Designing a minibinder for a MoaB/Mog domain

How can a small protein cover a patch of leucines, isoleucines and valines, edged with polar groups, without crowding it or stranding a polar atom away from water? This site, on a MoaB/Mog domain-containing protein from an Oscillospiraceae bacterium, poses that problem to a 68-residue binder.

Target: MNKMKCDLIFYLARRTSYCEKALKKQLEELSLGLNQVTASTTPVMLGEKLIESLNRCNLVFIIGGLGFTGKNGLSDVLSMALSATKVTSSDIRKLKNNVGKQYGYLIRCGKQMIVALPDKPEELSEMFSPALVKCIKDTYSIQ

Starting binder: NSKSAIYYLIIFIFGLFGVKPTSKQKKEIKKFIKESDDDDETFLSFFKKLLKKLGLSEILQALESITQ

Predicted structure:
């Protein structure tokens, strides 16, 4: 089978070159390729980029934007969406960050998955826990 | 379940576009998700149909311009 590819969107991100390298290393270990890398500095642009990416890829990573609160930040909106459910699900959950303070986030809709990660390479690498790796492998039938 | 995940993804994307759905729109979104039965449909196609049903023509036109 051909190697599956995913998209990466940087949102208000710093250290993008280092973060991209860290993500690529994790993707190689998962036998996944990187398709397009895009960037956004506003929520509307992020929404447009996300929908474009979901149109061409099943798996999309968003790096950055999690350290901001309020209108431009992602963590409040994602956290509120998760707290509206009574049960944590493998399809909608926070991702533990044992290195830093910011949670990551996962939303899985059938075969489409969005993973939101902090823009610090060490934190990003550590957040590819066995649980996240298993979730990705199971969703996409990767050995 | 996967239908709950779709609802929250829609709410997240609306939040990115600065749209706060009304209670009526939230009910319409949930109904639309529940009635959807095309497992092969892309999220983009599904989302465009939803935007049309909700009368959100500005967002729909923006999406059609960037995806054509």
């Amino acid at each position: 089978m051909n190697k599956m590819k995913c998209d990466l969107i940087f949102y208000l991100a710093r250290r993008t070159s280092y973060c991209e390298k860290a993500l690529k290393k994790q993707l190689e270990e998962l036998s996944l390729g990187l398709n397009q890398v895009t960037a956004s500095t506003t929520p509307v642009m992020l929404g447009e980029k996300l929908i474009e990416s979901l149109n061409r890829c099943n798996l999309v990573f968003i790096i950055g934007g999690l350290g901001f609160t309020g209108k431009n930040g992602l963590s409040d909106v994602l956290s509120m969406a998760l707290s509206a459910t009574k049960v944590t699900s493998s399809d909608i959950r926070k991702l533990k960050n044992n290195v830093g303070k910011q949670y990551g986030y996962l939303i899985r809709c059938g075969k489409q998955m969005i993973v939101a990660l902090p823009d610090k390479p060490e934190e990003l690498s550590e957040m590819f826990s066995p649980a996240l790796v298993k979730c990705i492998k199971d969703t996409y039938s990767i050995q | 379940n996967s239908k709950s995940a779709i609802y929250y993804l829609i709410i997240f994307i609306f939040g990115l576009f600065g749209v706060k759905p009304t209670s009526k729109q939230k009910k319409e979104i949930k109904k639309f998700i529940k009635e959807s039965d095309d497992d092969d449909e892309t999220f983009l196609s599904f989302f465009k149909k939803l935007l049309k049903k909700l009368g959100l023509s500005e967002i729909l036109q923006a999406l059609e311009s960037i995806t054509q």

All structures and outcomes are computed, so the verdicts describe predicted interface quality, untested by experiment. Each trial alters the incumbent, the best design so far. Swapped residues are the binder's, and the residues they touch are the target's.

Trial 1. Problem: Asn1 grazes target Asp91, Phe12 rests on Leu50, Leu74, Val77 and Leu78, and Ala62 has no steady partner. How does Asn1His + Phe12His + Ala62Phe fare? Solution: It scores far below the starting design, with no reliable pose. Polar histidine probably suits that oily pocket poorly, though three swaps share the result.

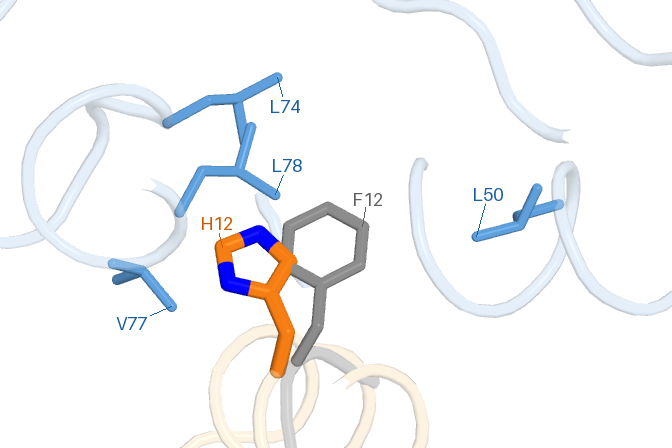
Phe12His, overlaid on the earlier pose, near Leu50, Leu74, Val77 and Leu78, with the old side chain gray, the new orange and target residues blue. In every panel, a dashed line is a polar contact in that particular model; some don't hold up in repeat predictions, and the text doesn't count them.

Trial 2. Problem: Leu16 contacts target Pro43, Leu46 and Gly47 and shares a backbone hydrogen bond with Val44, while Leu44 touches Asn55. What does Leu16Met + Leu44Phe do? Solution: The variant is inferior by the score, and its placement is uncertain. Both positions stay nonpolar, so shape may matter.

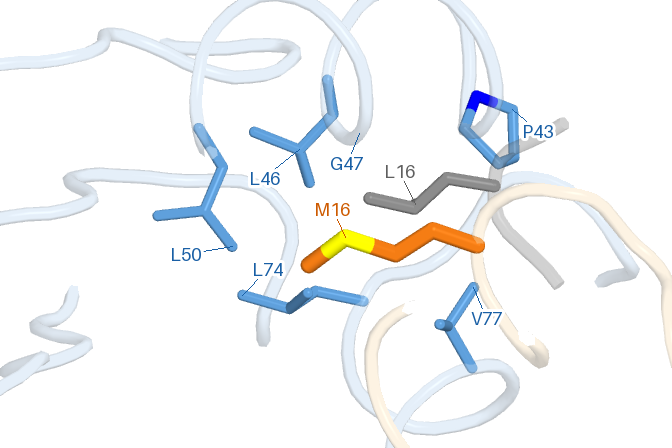
Leu16Met near target Pro43, Leu46 and Gly47.

Trial 3. Problem: Leu16 lies against target Pro43, Leu46 and Gly47, and Phe43 against Leu54. What follows from Leu16Asp + Phe43Leu? Solution: The pair scores far below the incumbent and docks without confidence. Burying aspartate's charge is probably costly, and the smaller leucine may contribute.

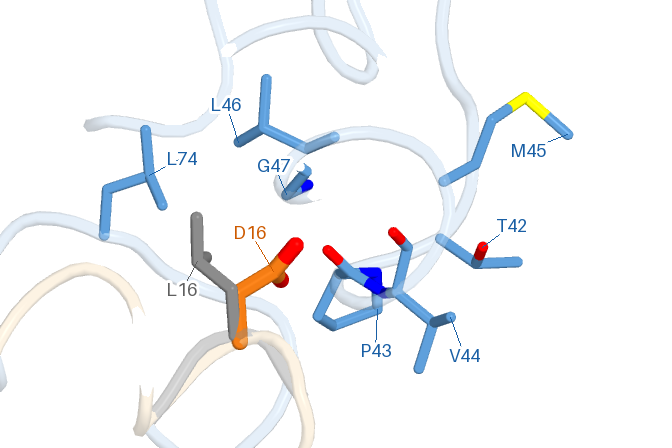
Leu16Asp, overlaid on the earlier pose, near target Pro43, Val44, Leu46 and Gly47.

Trial 4. Problem: Leu16 sits by target Gly47, Leu44 by Asn55 and Leu63 by Ile51. Where does Leu16Tyr + Leu44Tyr + Leu63Val rank? Solution: It is far inferior by the score, and no dependable pose emerges. Tyrosine may crowd the target helix at Gly47, but no swap is isolated.

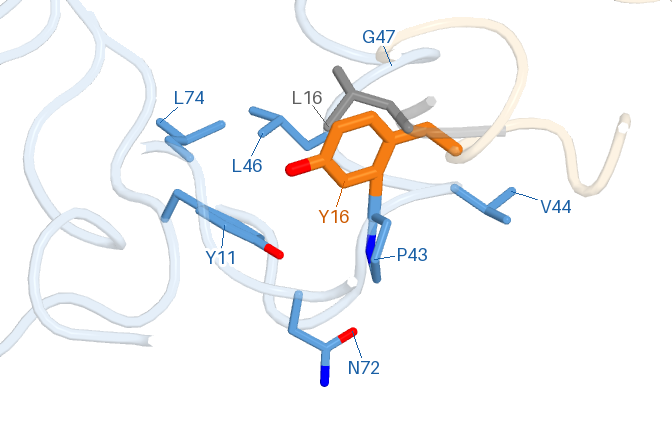
Leu16Tyr near target Pro43, Leu46, Gly47 and Leu74.

Trial 5. Problem: Phe43, in the binder's third helix, covers target Leu54. What is the effect of Phe43Val? Solution: It scores below the incumbent, and the pose becomes doubtful. Valine probably leaves unfilled space where the ring lay.

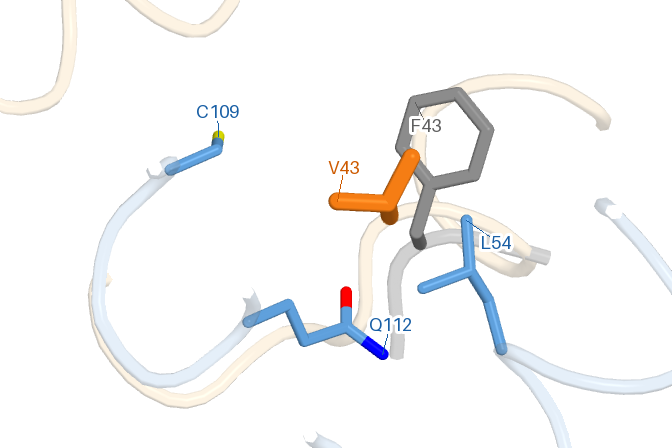
Phe43Val near target Leu54, Cys109 and Gln112.

Trial 6. Problem: Tyr8, in the first helix, touches target Ala81, Ala84, Thr85 and Ile92. What happens when Tyr8Phe removes its hydroxyl? Solution: The design scores far above the incumbent and replaces it. Phe8 keeps Ala81 and Ile92 and reaches Leu78, Leu82 and Ile107. Without a polar tip, the ring apparently settles deeper among nonpolar side chains.

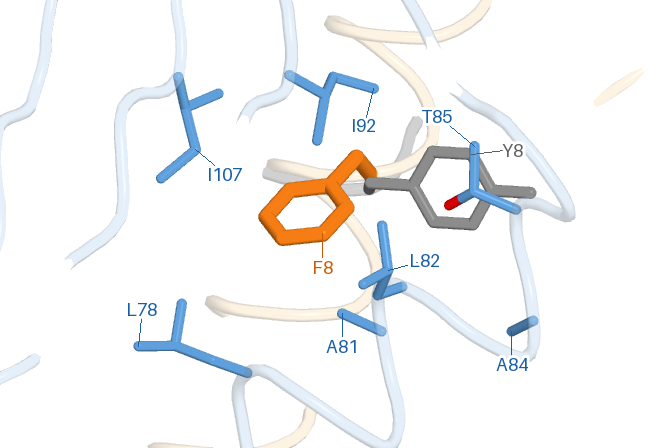
Tyr8Phe among target Leu78, Ala81, Leu82, Ile92 and Ile107.

Trial 7. Problem: Ser2 brushes target Asp91, Leu9 meets Cys109 and Ile114, and Leu44 meets Asn55. How does Ser2Ala + Leu9Tyr + Leu44Asn compare? Solution: By the score, it is far inferior. Ala2 brushes Cys109, Tyr9 adds Ile107, and Asn44 keeps Asn55. These contacts do not explain the drop, though burying tyrosine's hydroxyl could cost something.

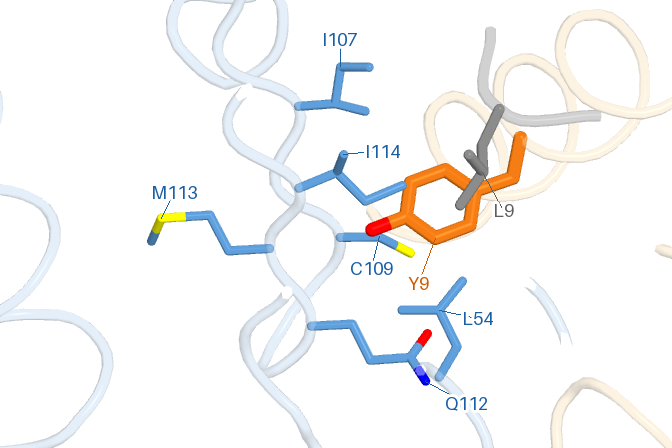
Leu9Tyr near target Ile107, Cys109 and Ile114.

Trial 8. Problem: Ile6 touches target Cys109, Phe17 spans Val44, Gly47, Glu48 and Ile51, and Leu63 touches Ile51. What comes of Ile6Pro + Phe17Leu + Leu63Phe? Solution: It scores about level with the incumbent, which stays. Pro6 and Phe63 keep their predecessors' partners, while Leu17 retains only Val44 and Gly47. The larger residue at 63 may offset the smaller one at 17.

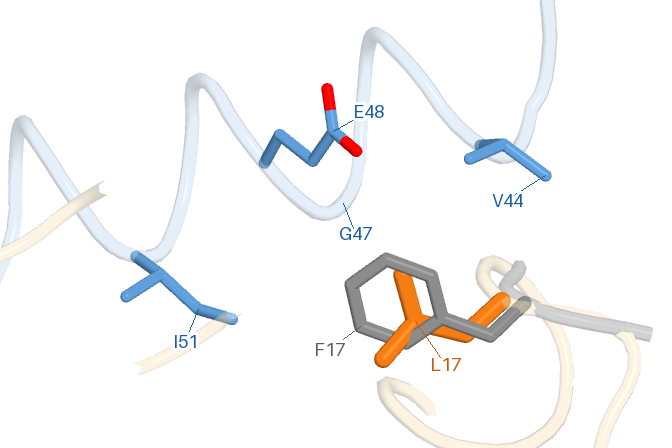
Phe17Leu near target Val44, Gly47, Glu48 and Ile51.

Trial 9. Problem: Phe8 nestles among target Leu78, Ala81, Leu82, Ile92 and Ile107. How does Phe8His fare? Solution: This swap scores far below the incumbent. His8 hydrogen-bonds to the backbone of Ala81 and keeps Ile92, but loses the other packing. As with tyrosine, a polar ring seems unable to exploit this pocket.

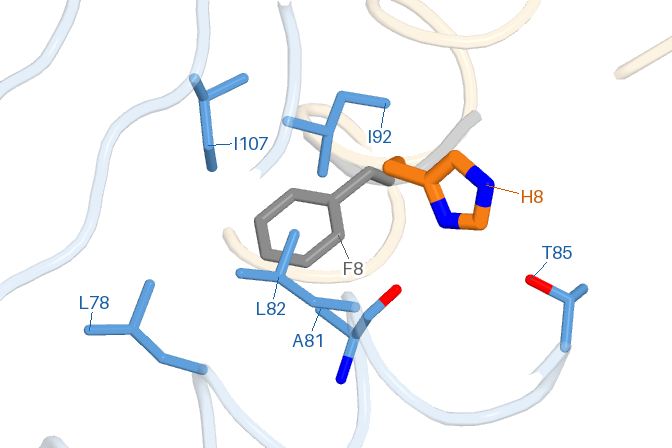
Phe8His near target Leu78, Ala81, Leu82 and Ile92.

Trial 10. Problem: Phe12 lies on target Leu74, Val77 and Leu78, and Leu16 on Pro43, Leu46 and Gly47. What does Phe12Met + Leu16Val yield? Solution: The result is far inferior by the score, with no trustworthy pose. Both replacements are smaller, so hydrophobicity without enough bulk may be insufficient.

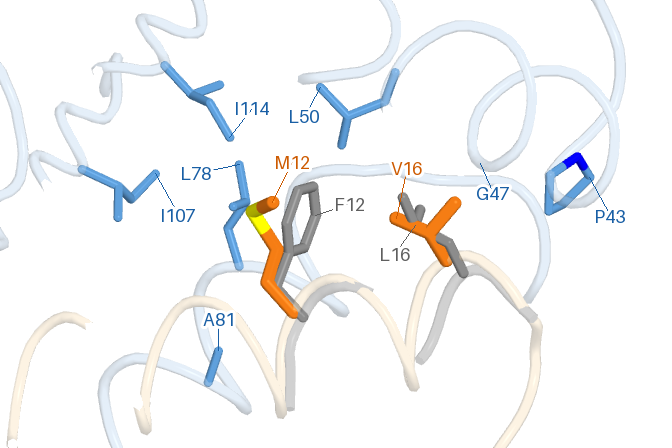
Phe12Met + Leu16Val near target Pro43, Gly47, Leu50 and Leu78.

Trial 11. Problem: Tyr7 leans on target Thr85 and Leu63 on Ile51. Where does Tyr7His + Leu63Gly land? Solution: It scores below the incumbent. His7 keeps Thr85, but Gly63 has no lasting contact. Glycine is the likelier cause, since it removes packing and tends to loosen helices.

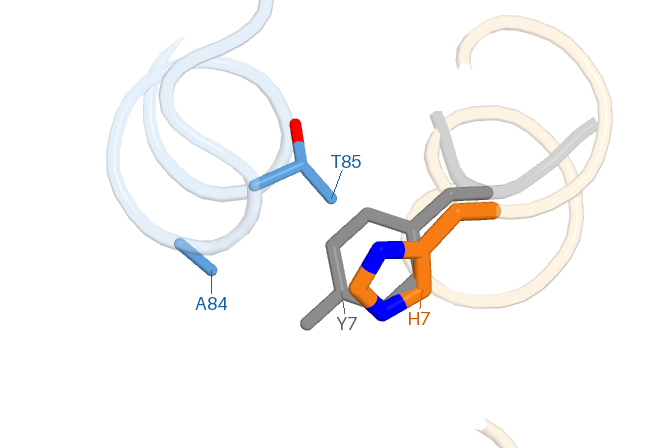
Tyr7His beside target Ala84 and Thr85.

Trial 12. Problem: Ser4 touches target Val87, Leu9 touches Cys109 and Ile114, and Phe12 touches Leu74, Val77 and Leu78. What about Ser4Ala + Leu9Pro + Phe12Asn? Solution: Far inferior by the score, the variant has no credible placement. Proline may disrupt the first helix, and asparagine is a small, polar substitute for phenylalanine.

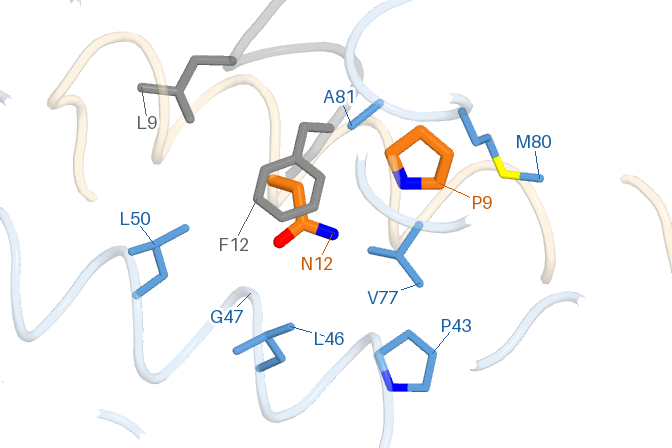
Leu9Pro + Phe12Asn with target Leu46, Leu50, Val77 and Ala81.

Trial 13. Problem: Phe12 contacts target Leu74, Val77 and Leu78. What does the added hydroxyl of Phe12Tyr do? Solution: The design scores below the incumbent. Tyr12 holds Val77 and Leu78 but loses Leu74, suggesting that the pocket accommodates a polar tip poorly.

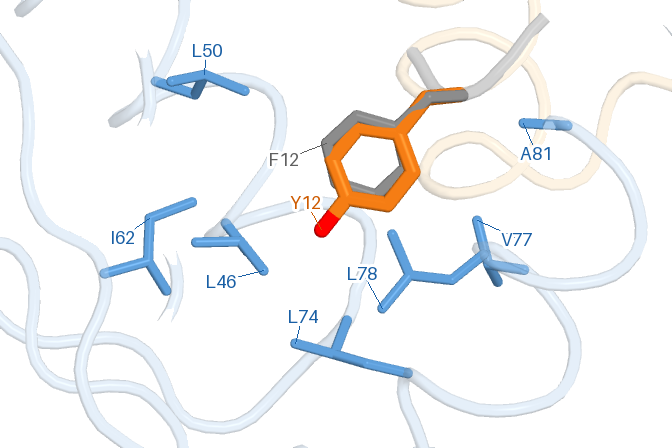
Phe12Tyr near target Leu50, Leu74, Val77 and Leu78.

Trial 14. Problem: In the fourth helix, Ile66 meets target Glu48 and Glu52, and Thr67 meets Asn55. How does Ile66His + Thr67Ser compare? Solution: The score is essentially unchanged, and the incumbent remains. His66 keeps only Glu48, and Ser67 has no steady partner. The lost contacts at this polar rim probably contribute little.

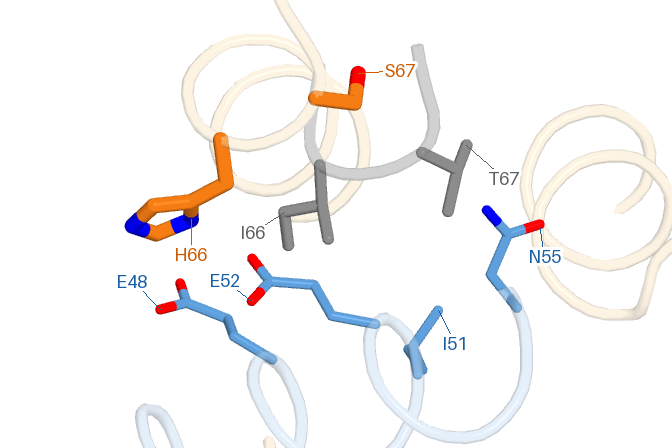
Ile66His + Thr67Ser near target Glu48, Glu52 and Asn55.

Trial 15. Problem: Ser4 touches target Val87, Lys30 has no lasting contact, and Ile66 meets Glu48 and Glu52. What follows from Ser4Glu + Lys30Arg + Ile66Leu? Solution: It scores above the incumbent, and all three swaps carry forward. Glu4 rests on Ile92, Arg30 hydrogen-bonds to the backbone of Ala84, and Leu66 adds Ile51. Each might help, but their shares cannot be separated.

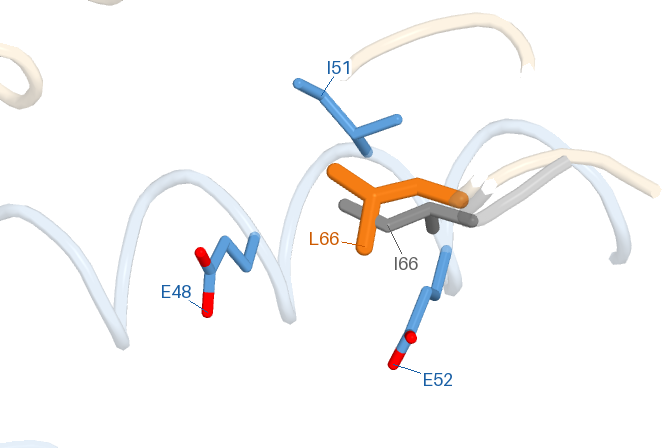
Ile66Leu against target Glu48, Ile51 and Glu52.

Trial 16. Problem: Thr42, in a loop, skims target Gln112, and Ala62 has no steady partner. What does Thr42His + Ala62Arg do? Solution: Superior by the score, the pair becomes the incumbent. His42 lies against Gln112 and hydrogen-bonds to the backbone of Leu54, while Arg62 grazes Val44 and Glu48. Histidine's firmer contacts suggest the larger share, though neither swap is tested alone.

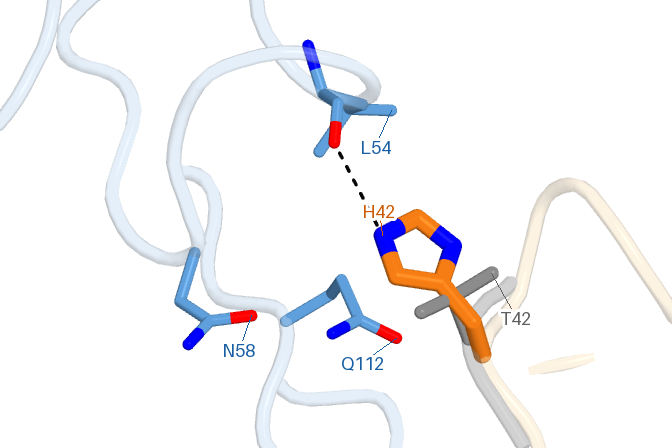
Thr42His near target Leu54, Asn58 and Gln112.

Trial 17. Problem: Arg30 hydrogen-bonds to the backbone of target Ala84 and lies against the like-charged Lys86, while Leu66 covers Glu48, Ile51 and Glu52. How does Arg30Gln + Leu66Tyr fare? Solution: It scores far below the incumbent. Gln30 has no steady contact, and Tyr66 hydrogen-bonds to Lys49 and Glu52 but leaves Ile51. Those exposed bonds apparently cannot repay the lost backbone bond and nonpolar packing.

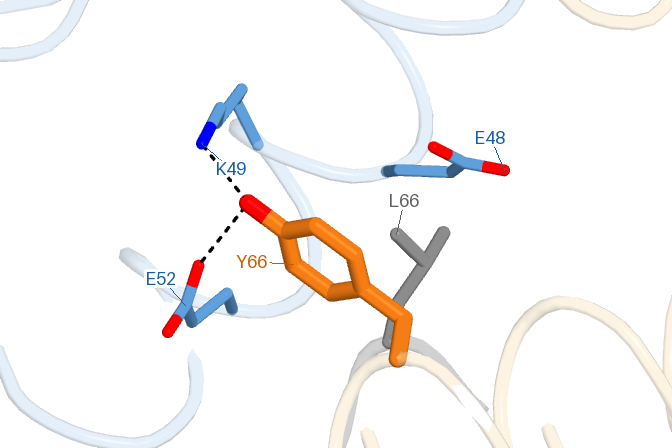
Leu66Tyr near target Glu48, Lys49 and Glu52, with the old binder overlaid on the new pose.

The best design overall comes from trial 16 and carries Ser4Glu + Tyr8Phe + Lys30Arg + Thr42His + Ala62Arg + Ile66Leu. It scores far above the start, and its interface is predicted with confidence.

Final binder: NSKEAIYFLIIFIFGLFGVKPTSKQKKEIRKFIKESDDDDEHFLSFFKKLLKKLGLSEILQRLESLTQ

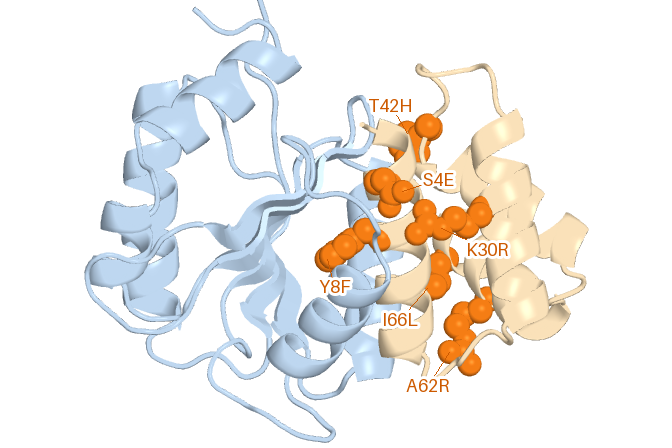
The final complex, with the target pale blue, the binder pale orange and side chains changed from the start as orange spheres.

For this target, the predictions favor a first helix that presents large nonpolar side chains. Binder Phe8 fills the pocket at target Leu78, Leu82 and Ile107, and binder Phe12 the one at Leu50, Leu74, Val77 and Leu78. Single swaps support phenylalanine over tyrosine at both positions, and over valine at binder position 43. Leucine appears preferred at binder positions 9 and 16, though that evidence comes from combined swaps. Nonpolar residues at binder positions 17, 63 and 66 cover target Ile51, with some latitude in shape.

At the rim, the predictions favor designs whose polar side chains reach target backbone, as binder Arg30 does at Ala84 and His42 at Leu54. They disfavor polar or undersized residues in the pockets, proline or glycine in the middle of an interface helix, and hydrogen bonds gained at the expense of nonpolar packing.